# Fitting a minibinder to a UspA domain

The starting design is a 94-residue minibinder that lays its first strand alongside a strand of the target, a UspA domain-containing protein from Betaproteobacteria.

Target sequence: MLNILIPVDGSSHALLAVHHAVRLVHTGLRARFVLANVQETATLYELVVAHDPAVLERVNESAGLDLMRPALALLEAAGLQVVQEVATGDPAHTLIDVVERQGCDAVIMAAGSGGGLRAAVLGSVAQHMVDHSPVPVTVVREPVSLAEE

Starting binder: MSDDELLFARLISFRYDDDTRLYIDVFEYASGAVRLVLRLRVGDEVEEVTVDNDDLEPGVEKSVAVELDDERVEVRVIRVGNVVHQFKIPERRR

Binder Ala9, Leu11 and Ser13 form backbone hydrogen bonds with target Arg141, Val139 and Val137. On the binder's second strand, Arg21 and Glu28 make salt bridges to target Asp131 and Arg23, while loop residues His85 and Phe87 cover a patch around target Leu24 and Leu29.

All structures and binding outcomes here are predicted, not measured. Each round makes substitutions in the current lead, the best binder so far.

## The first strand and its surroundings

Q: What do leucine 7 to phenylalanine and phenylalanine 14 to isoleucine do together?

A: Predicted affinity falls sharply. Leu7 only grazes target Pro143, whereas Phe14 rests against target Pro136. The variant has no reliable bound pose, and neither substitution can be singled out.

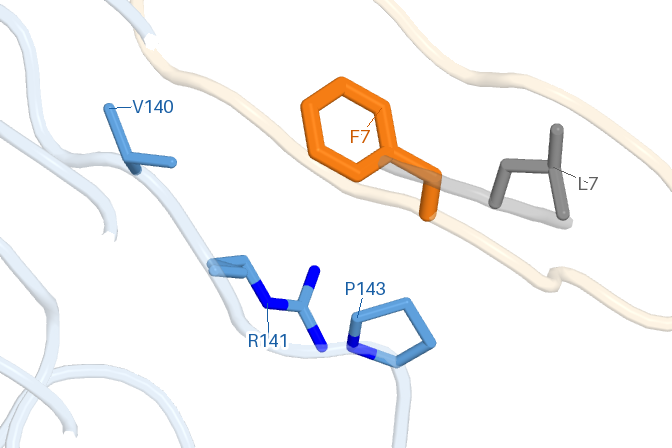
Leucine 7 to phenylalanine is overlaid on the earlier pose near target Pro143, with the old side chain gray, the new one orange and target residues blue. In every panel, a dashed line is a polar contact in that particular model; the description keeps to bonds found in a majority of the models.

Q: How do serine 13 to isoleucine and histidine 85 to valine fare?

A: The pair is predicted to be very damaging. Ser13 touches target Val130, and His85 hydrogen-bonds to target Thr27. Crowding at the first site or loss of that bond could explain why no convincing complex emerges.

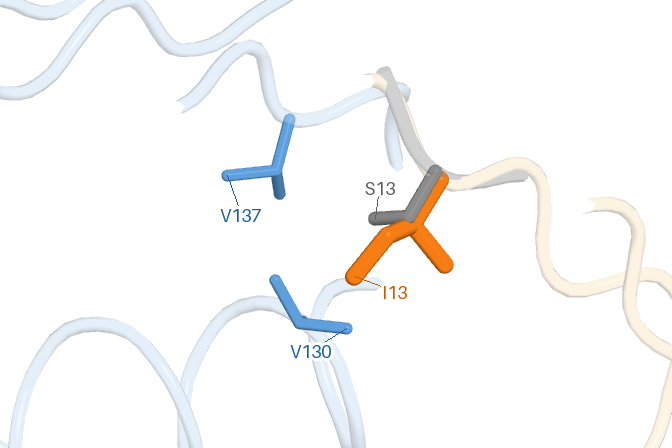
Serine 13 to isoleucine is placed on the earlier pose beside target Val130 and Val137.

Q: What follows from leucine 11 to arginine with arginine 21 to histidine?

A: A much weaker binder is expected, with no clear placement. A charge arrives near nonpolar target Leu122 and Val139, and the arginine paired with target Asp131 goes. Either could matter.

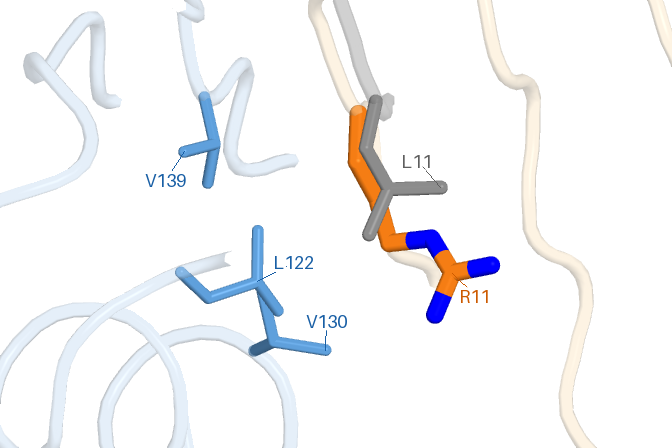
Leucine 11 to arginine is overlaid on the earlier pose near target Leu122, Val130 and Val139.

Q: What about arginine 10 to threonine with arginine 21 to histidine?

A: Predicted affinity holds about level, and the current lead stays. Thr10 trades contact with target His20 for Val140 and removes a positive charge near target Arg23. His21 touches target Asp131 without a salt bridge. Binder Phe8 gains target Arg23, but Val83 and His85 lose target Thr27. Tolerance of His21 here casts suspicion on Arg11 in the previous round.

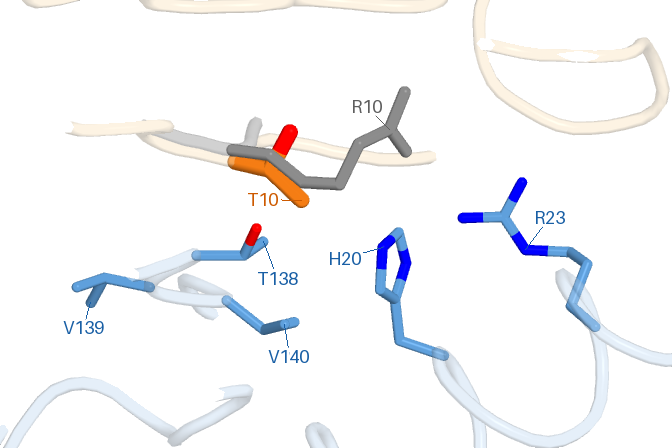
Arginine 10 to threonine appears with target His20, Arg23, Thr138 and Val140.

Q: How does the binder respond to leucine 11 to lysine and isoleucine 12 to leucine?

A: Predicted affinity falls steeply, and the pose becomes uncertain. Ile12 only brushes target Val137 and Thr138, so the new charge at position 11 is a plausible cause, though it is not isolated.

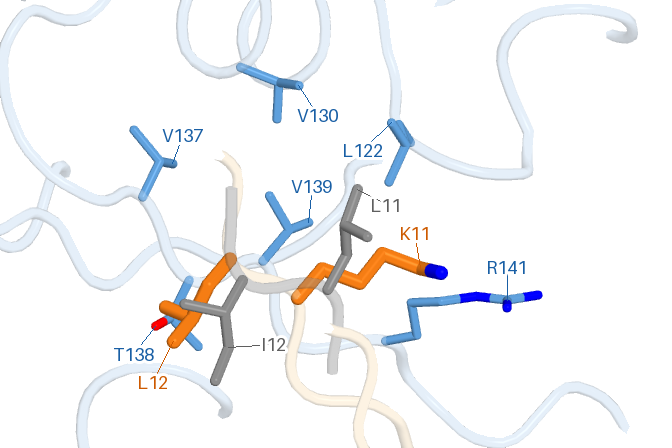
Leucine 11 to lysine and isoleucine 12 to leucine are overlaid on the earlier pose along target Val137, Thr138 and Val139.

Q: What comes of alanine 9 to leucine with leucine 11 to phenylalanine?

A: This is expected to be a far weaker binder. Both original residues bond to the target's backbone, and that pairing is no longer dependably modelled. Extra bulk may fit poorly here even when nonpolar.

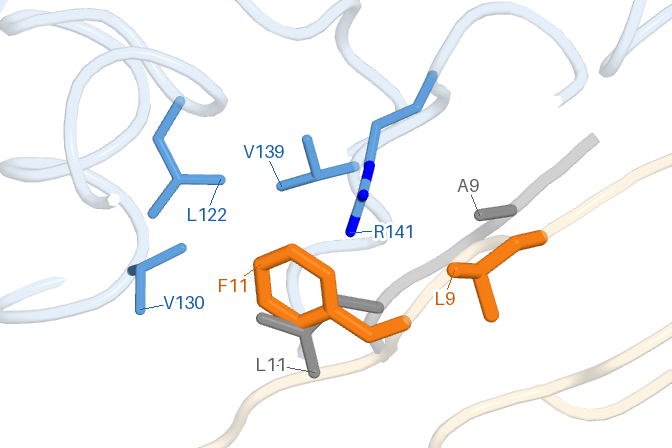
Alanine 9 to leucine and leucine 11 to phenylalanine appear with target Leu122, Val130, Val139 and Arg141.

## Contacts with the target's helices

Q: What does histidine 85 to tyrosine do alone?

A: It is predicted to be severely damaging. His85 nestles among target Leu24, Thr27 and Leu29, whereas the variant finds no trustworthy pose. The site may need histidine's particular size and hydrogen-bond geometry.

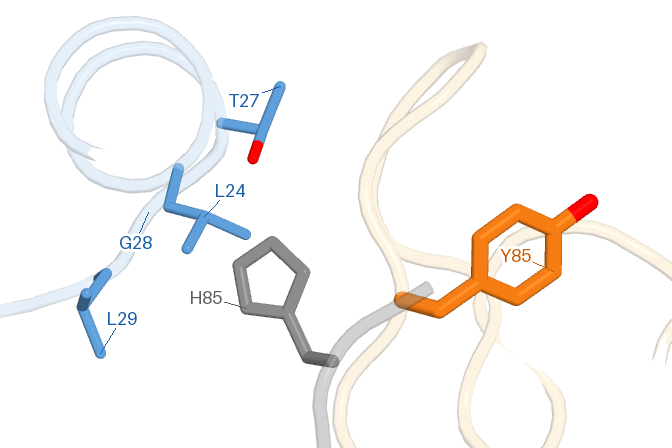
Histidine 85 to tyrosine is set on the earlier pose among target Leu24, Thr27 and Leu29.

Q: How does arginine 15 to glutamate fare?

A: Predicted affinity falls a long way. Arg15 lies against target His132, next to acidic Asp131, which might repel a glutamate. The variant's placement is too uncertain to confirm this.

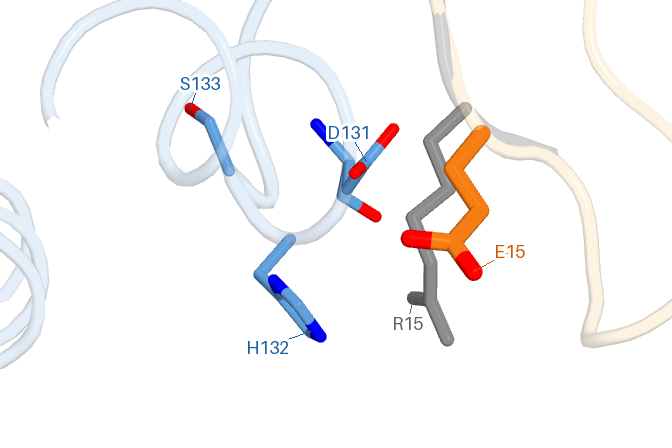
Arginine 15 to glutamate is overlaid on the earlier pose near target Asp131 and His132.

Q: What is the effect of glutamate 28 to serine?

A: A much weaker binder is expected. Short, neutral serine cannot keep the salt bridge to target Arg23, which may be why no clear pose remains.

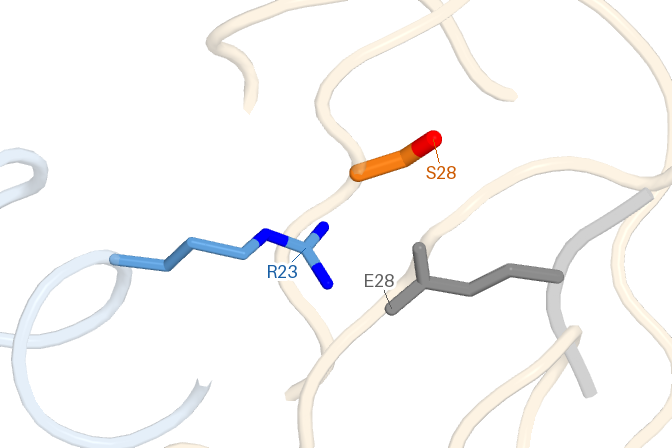
Glutamate 28 to serine is placed on the earlier pose opposite target Arg23.

Q: And glutamate 28 to leucine?

A: This too is predicted to be very damaging, leaving the complex unresolved. Both a polar and a nonpolar replacement fare badly, suggesting that target Arg23 needs a negative partner.

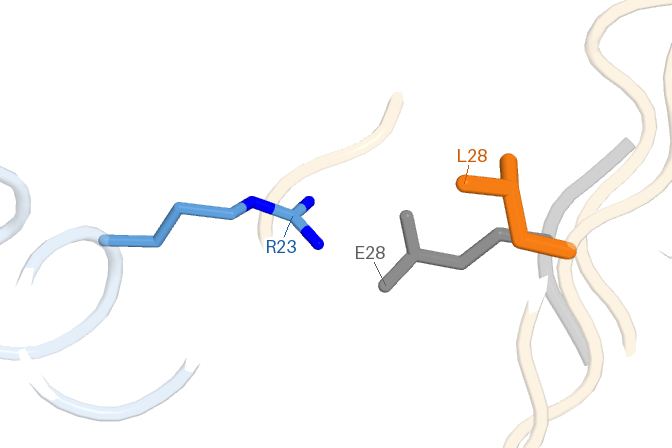
Glutamate 28 to leucine is overlaid on the earlier pose beside target Arg23.

Q: What happens with histidine 85 to isoleucine?

A: Predicted affinity falls sharply, with no credible pose. Isoleucine might seem suited to target Leu24 and Leu29, but it lacks histidine's flat ring and its hydrogen bond to target Thr27.

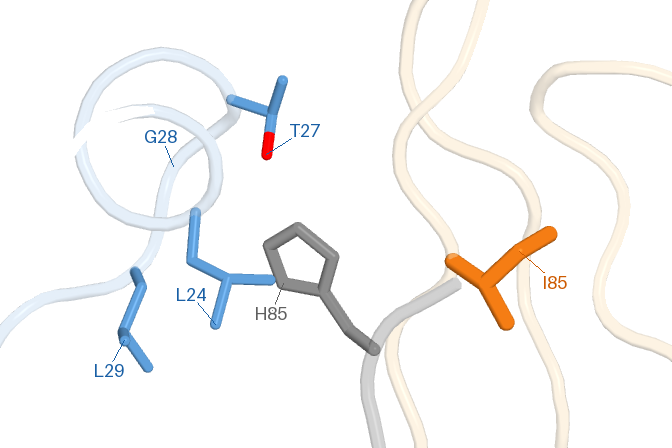
Histidine 85 to isoleucine is set on the earlier pose near target Leu24, Thr27 and Leu29.

Q: What do arginine 10 to leucine and valine 80 to glutamate produce?

A: The variant is expected to be a far weaker binder and cannot be placed reliably. Arg10 contacts target His20 and Thr138, and Val80 contacts target Thr27. Disturbing either site could be responsible.

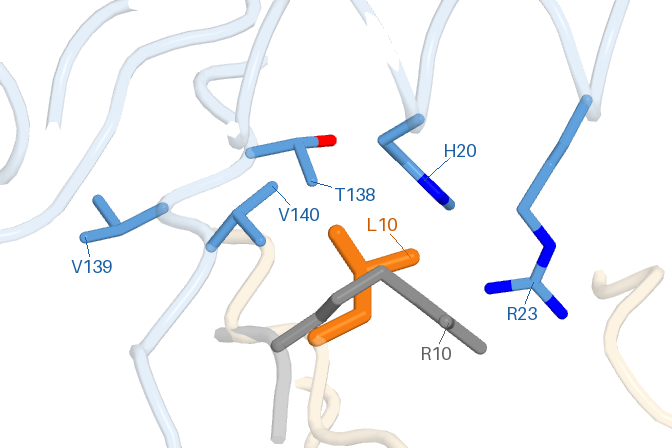
Arginine 10 to leucine is overlaid on the earlier pose near target His20, Arg23 and Thr138.

## Around target Arg141

Q: What does alanine 9 to aspartate do?

A: Predicted affinity rises, and this becomes the current lead. Asp9 keeps the backbone bond to target Arg141 and adds packing and a salt bridge with it. Binder Arg10 gains a backbone hydrogen bond to that arginine, and Phe8 meets target Arg23. Together these probably secure this end of the strand.

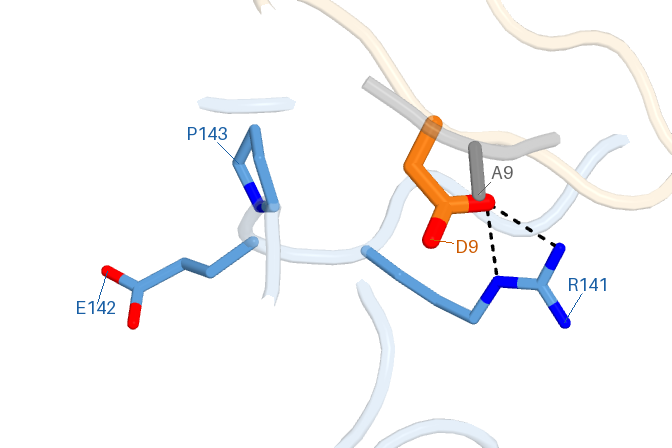
Alanine 9 to aspartate appears beside target Arg141, Glu142 and Pro143.

Q: With Asp9 in place, how does leucine 11 to arginine fare?

A: It is predicted to be highly damaging. The backbone bond to target Val139 survives, but Arg11 sits near the like-charged target Arg141, and binder Arg10 loses its new backbone bond. Repulsion may compound a poor fit at a site apparently suited to leucine.

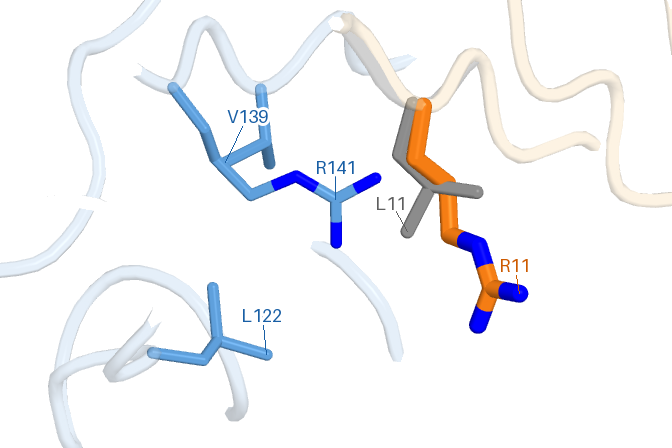
Leucine 11 to arginine is shown with target Leu122, Val139 and Arg141.

## The binder's loop and strands

Q: What does histidine 85 to isoleucine do in the current lead?

A: Predicted affinity again falls steeply. Ile85 makes no lasting target contact, and binder Phe87 loses target Leu2 and Leu29. His85 therefore seems to help seat the surrounding loop.

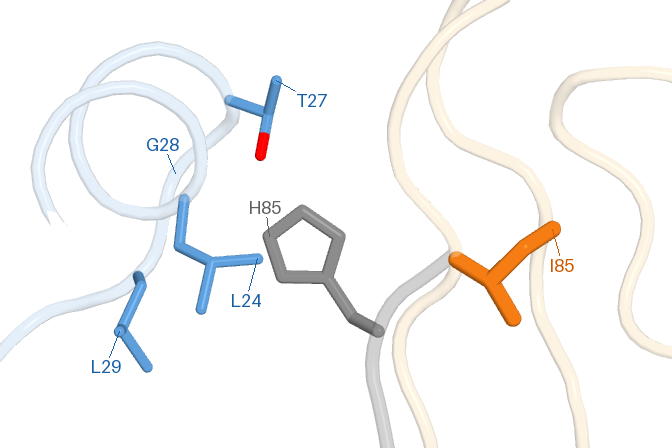
Histidine 85 to isoleucine appears with target Leu24, Thr27 and Leu29.

Q: What follows from arginine 10 to tyrosine with arginine 21 to histidine?

A: A stronger binder is expected, and both substitutions join the current lead. Tyr10 gives up arginine's hydrogen bonds but spans target His20, Thr138 and Val140 without a positive charge near target Arg23. His21 retains only packing against target Asp131, and binder Tyr23 gains target Val130. Tyr10 looks the likelier contributor, but neither is tested alone.

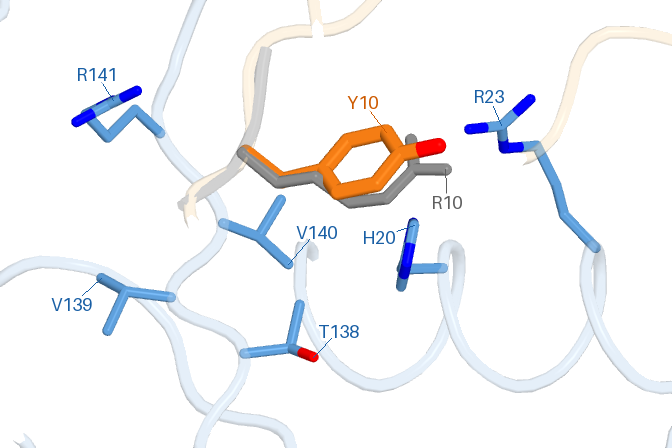
Arginine 10 to tyrosine is shown among target His20, Arg23, Thr138 and Val140.

Q: How does valine 80 to glutamate fare alone?

A: Predicted affinity falls. Unlike valine, Glu80 does not stay against target Thr27. Binder Val83 and His85 also lose target Leu24, and the hydrogen bond from His85 disappears, suggesting a loosened loop.

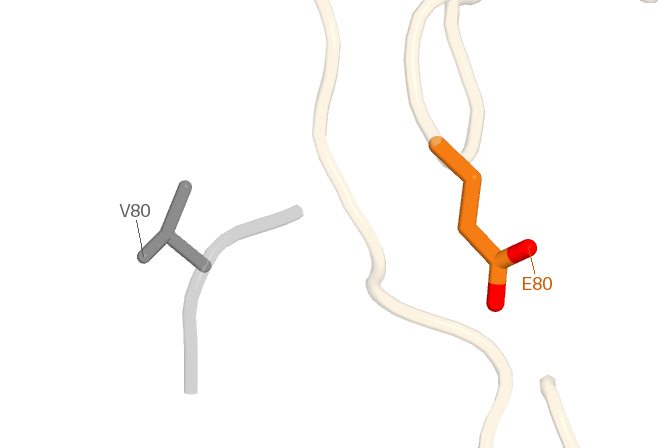
Valine 80 to glutamate is shown with the old binder laid onto the new pose and no target residue close enough to draw.

Q: What comes of phenylalanine 8 to glutamate with aspartate 9 to glutamine?

A: The pair is predicted to be tolerated, with no clear gain, so the current lead stays. Gln9 keeps the backbone bond and packing with target Arg141 but loses the salt bridge. Glu8 replaces packing against target Arg23 with a salt bridge, hydrogen-bonds to target His20 and touches Val140. Gains and losses may cancel.

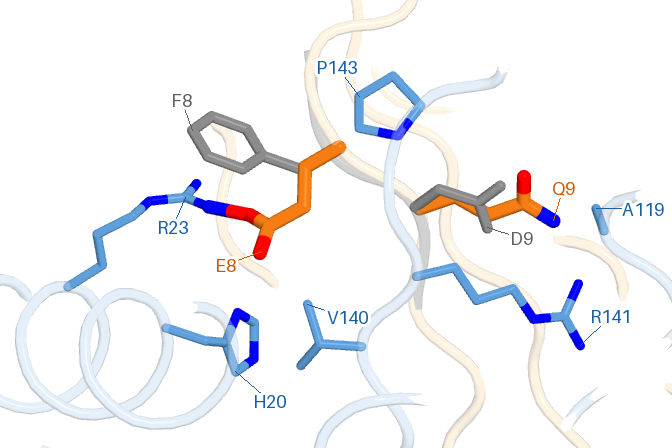
Phenylalanine 8 to glutamate and aspartate 9 to glutamine appear with target His20, Arg23, Val140 and Arg141.

## The whole interface

The best design carries alanine 9 to aspartate, arginine 10 to tyrosine and arginine 21 to histidine. Its interface is confidently modelled, and it is expected to be a far stronger binder than the start.

Final binder: MSDDELLFDYLISFRYDDDTHLYIDVFEYASGAVRLVLRLRVGDEVEEVTVDNDDLEPGVEKSVAVELDDERVEVRVIRVGNVVHQFKIPERRR

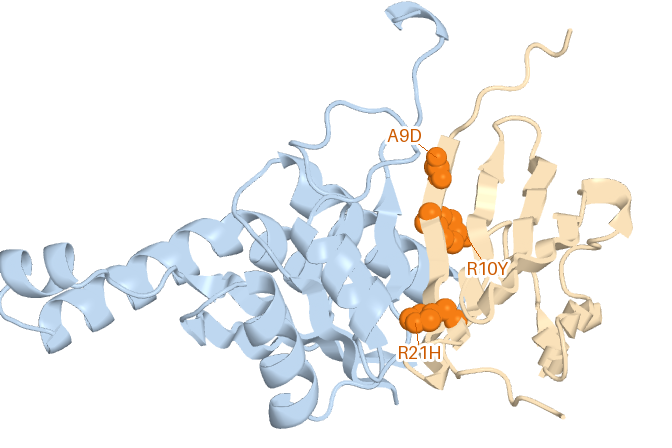
The final complex shows the target in pale blue and the binder in pale orange, with substituted side chains as orange spheres.

The predictions favor a binder strand paired with the target's backbone through positions 9, 11 and 13, with leucine at 11 and an uncharged side chain such as tyrosine at 10. They also favor acids facing the target's arginines: binder Asp9 and Asp25 at Arg141, and Glu28 at Arg23. The salt bridge from binder position 21 appears dispensable.

In the binder's loop, the favored arrangement is His85 bonded to target Thr27, flanked by nonpolar Val80, Val83 and Phe87. The predictions argue against positive charge or extra bulk at binder position 11, glutamate at 15 or 80, a neutral residue at 28, and tyrosine or a branched nonpolar side chain at 85.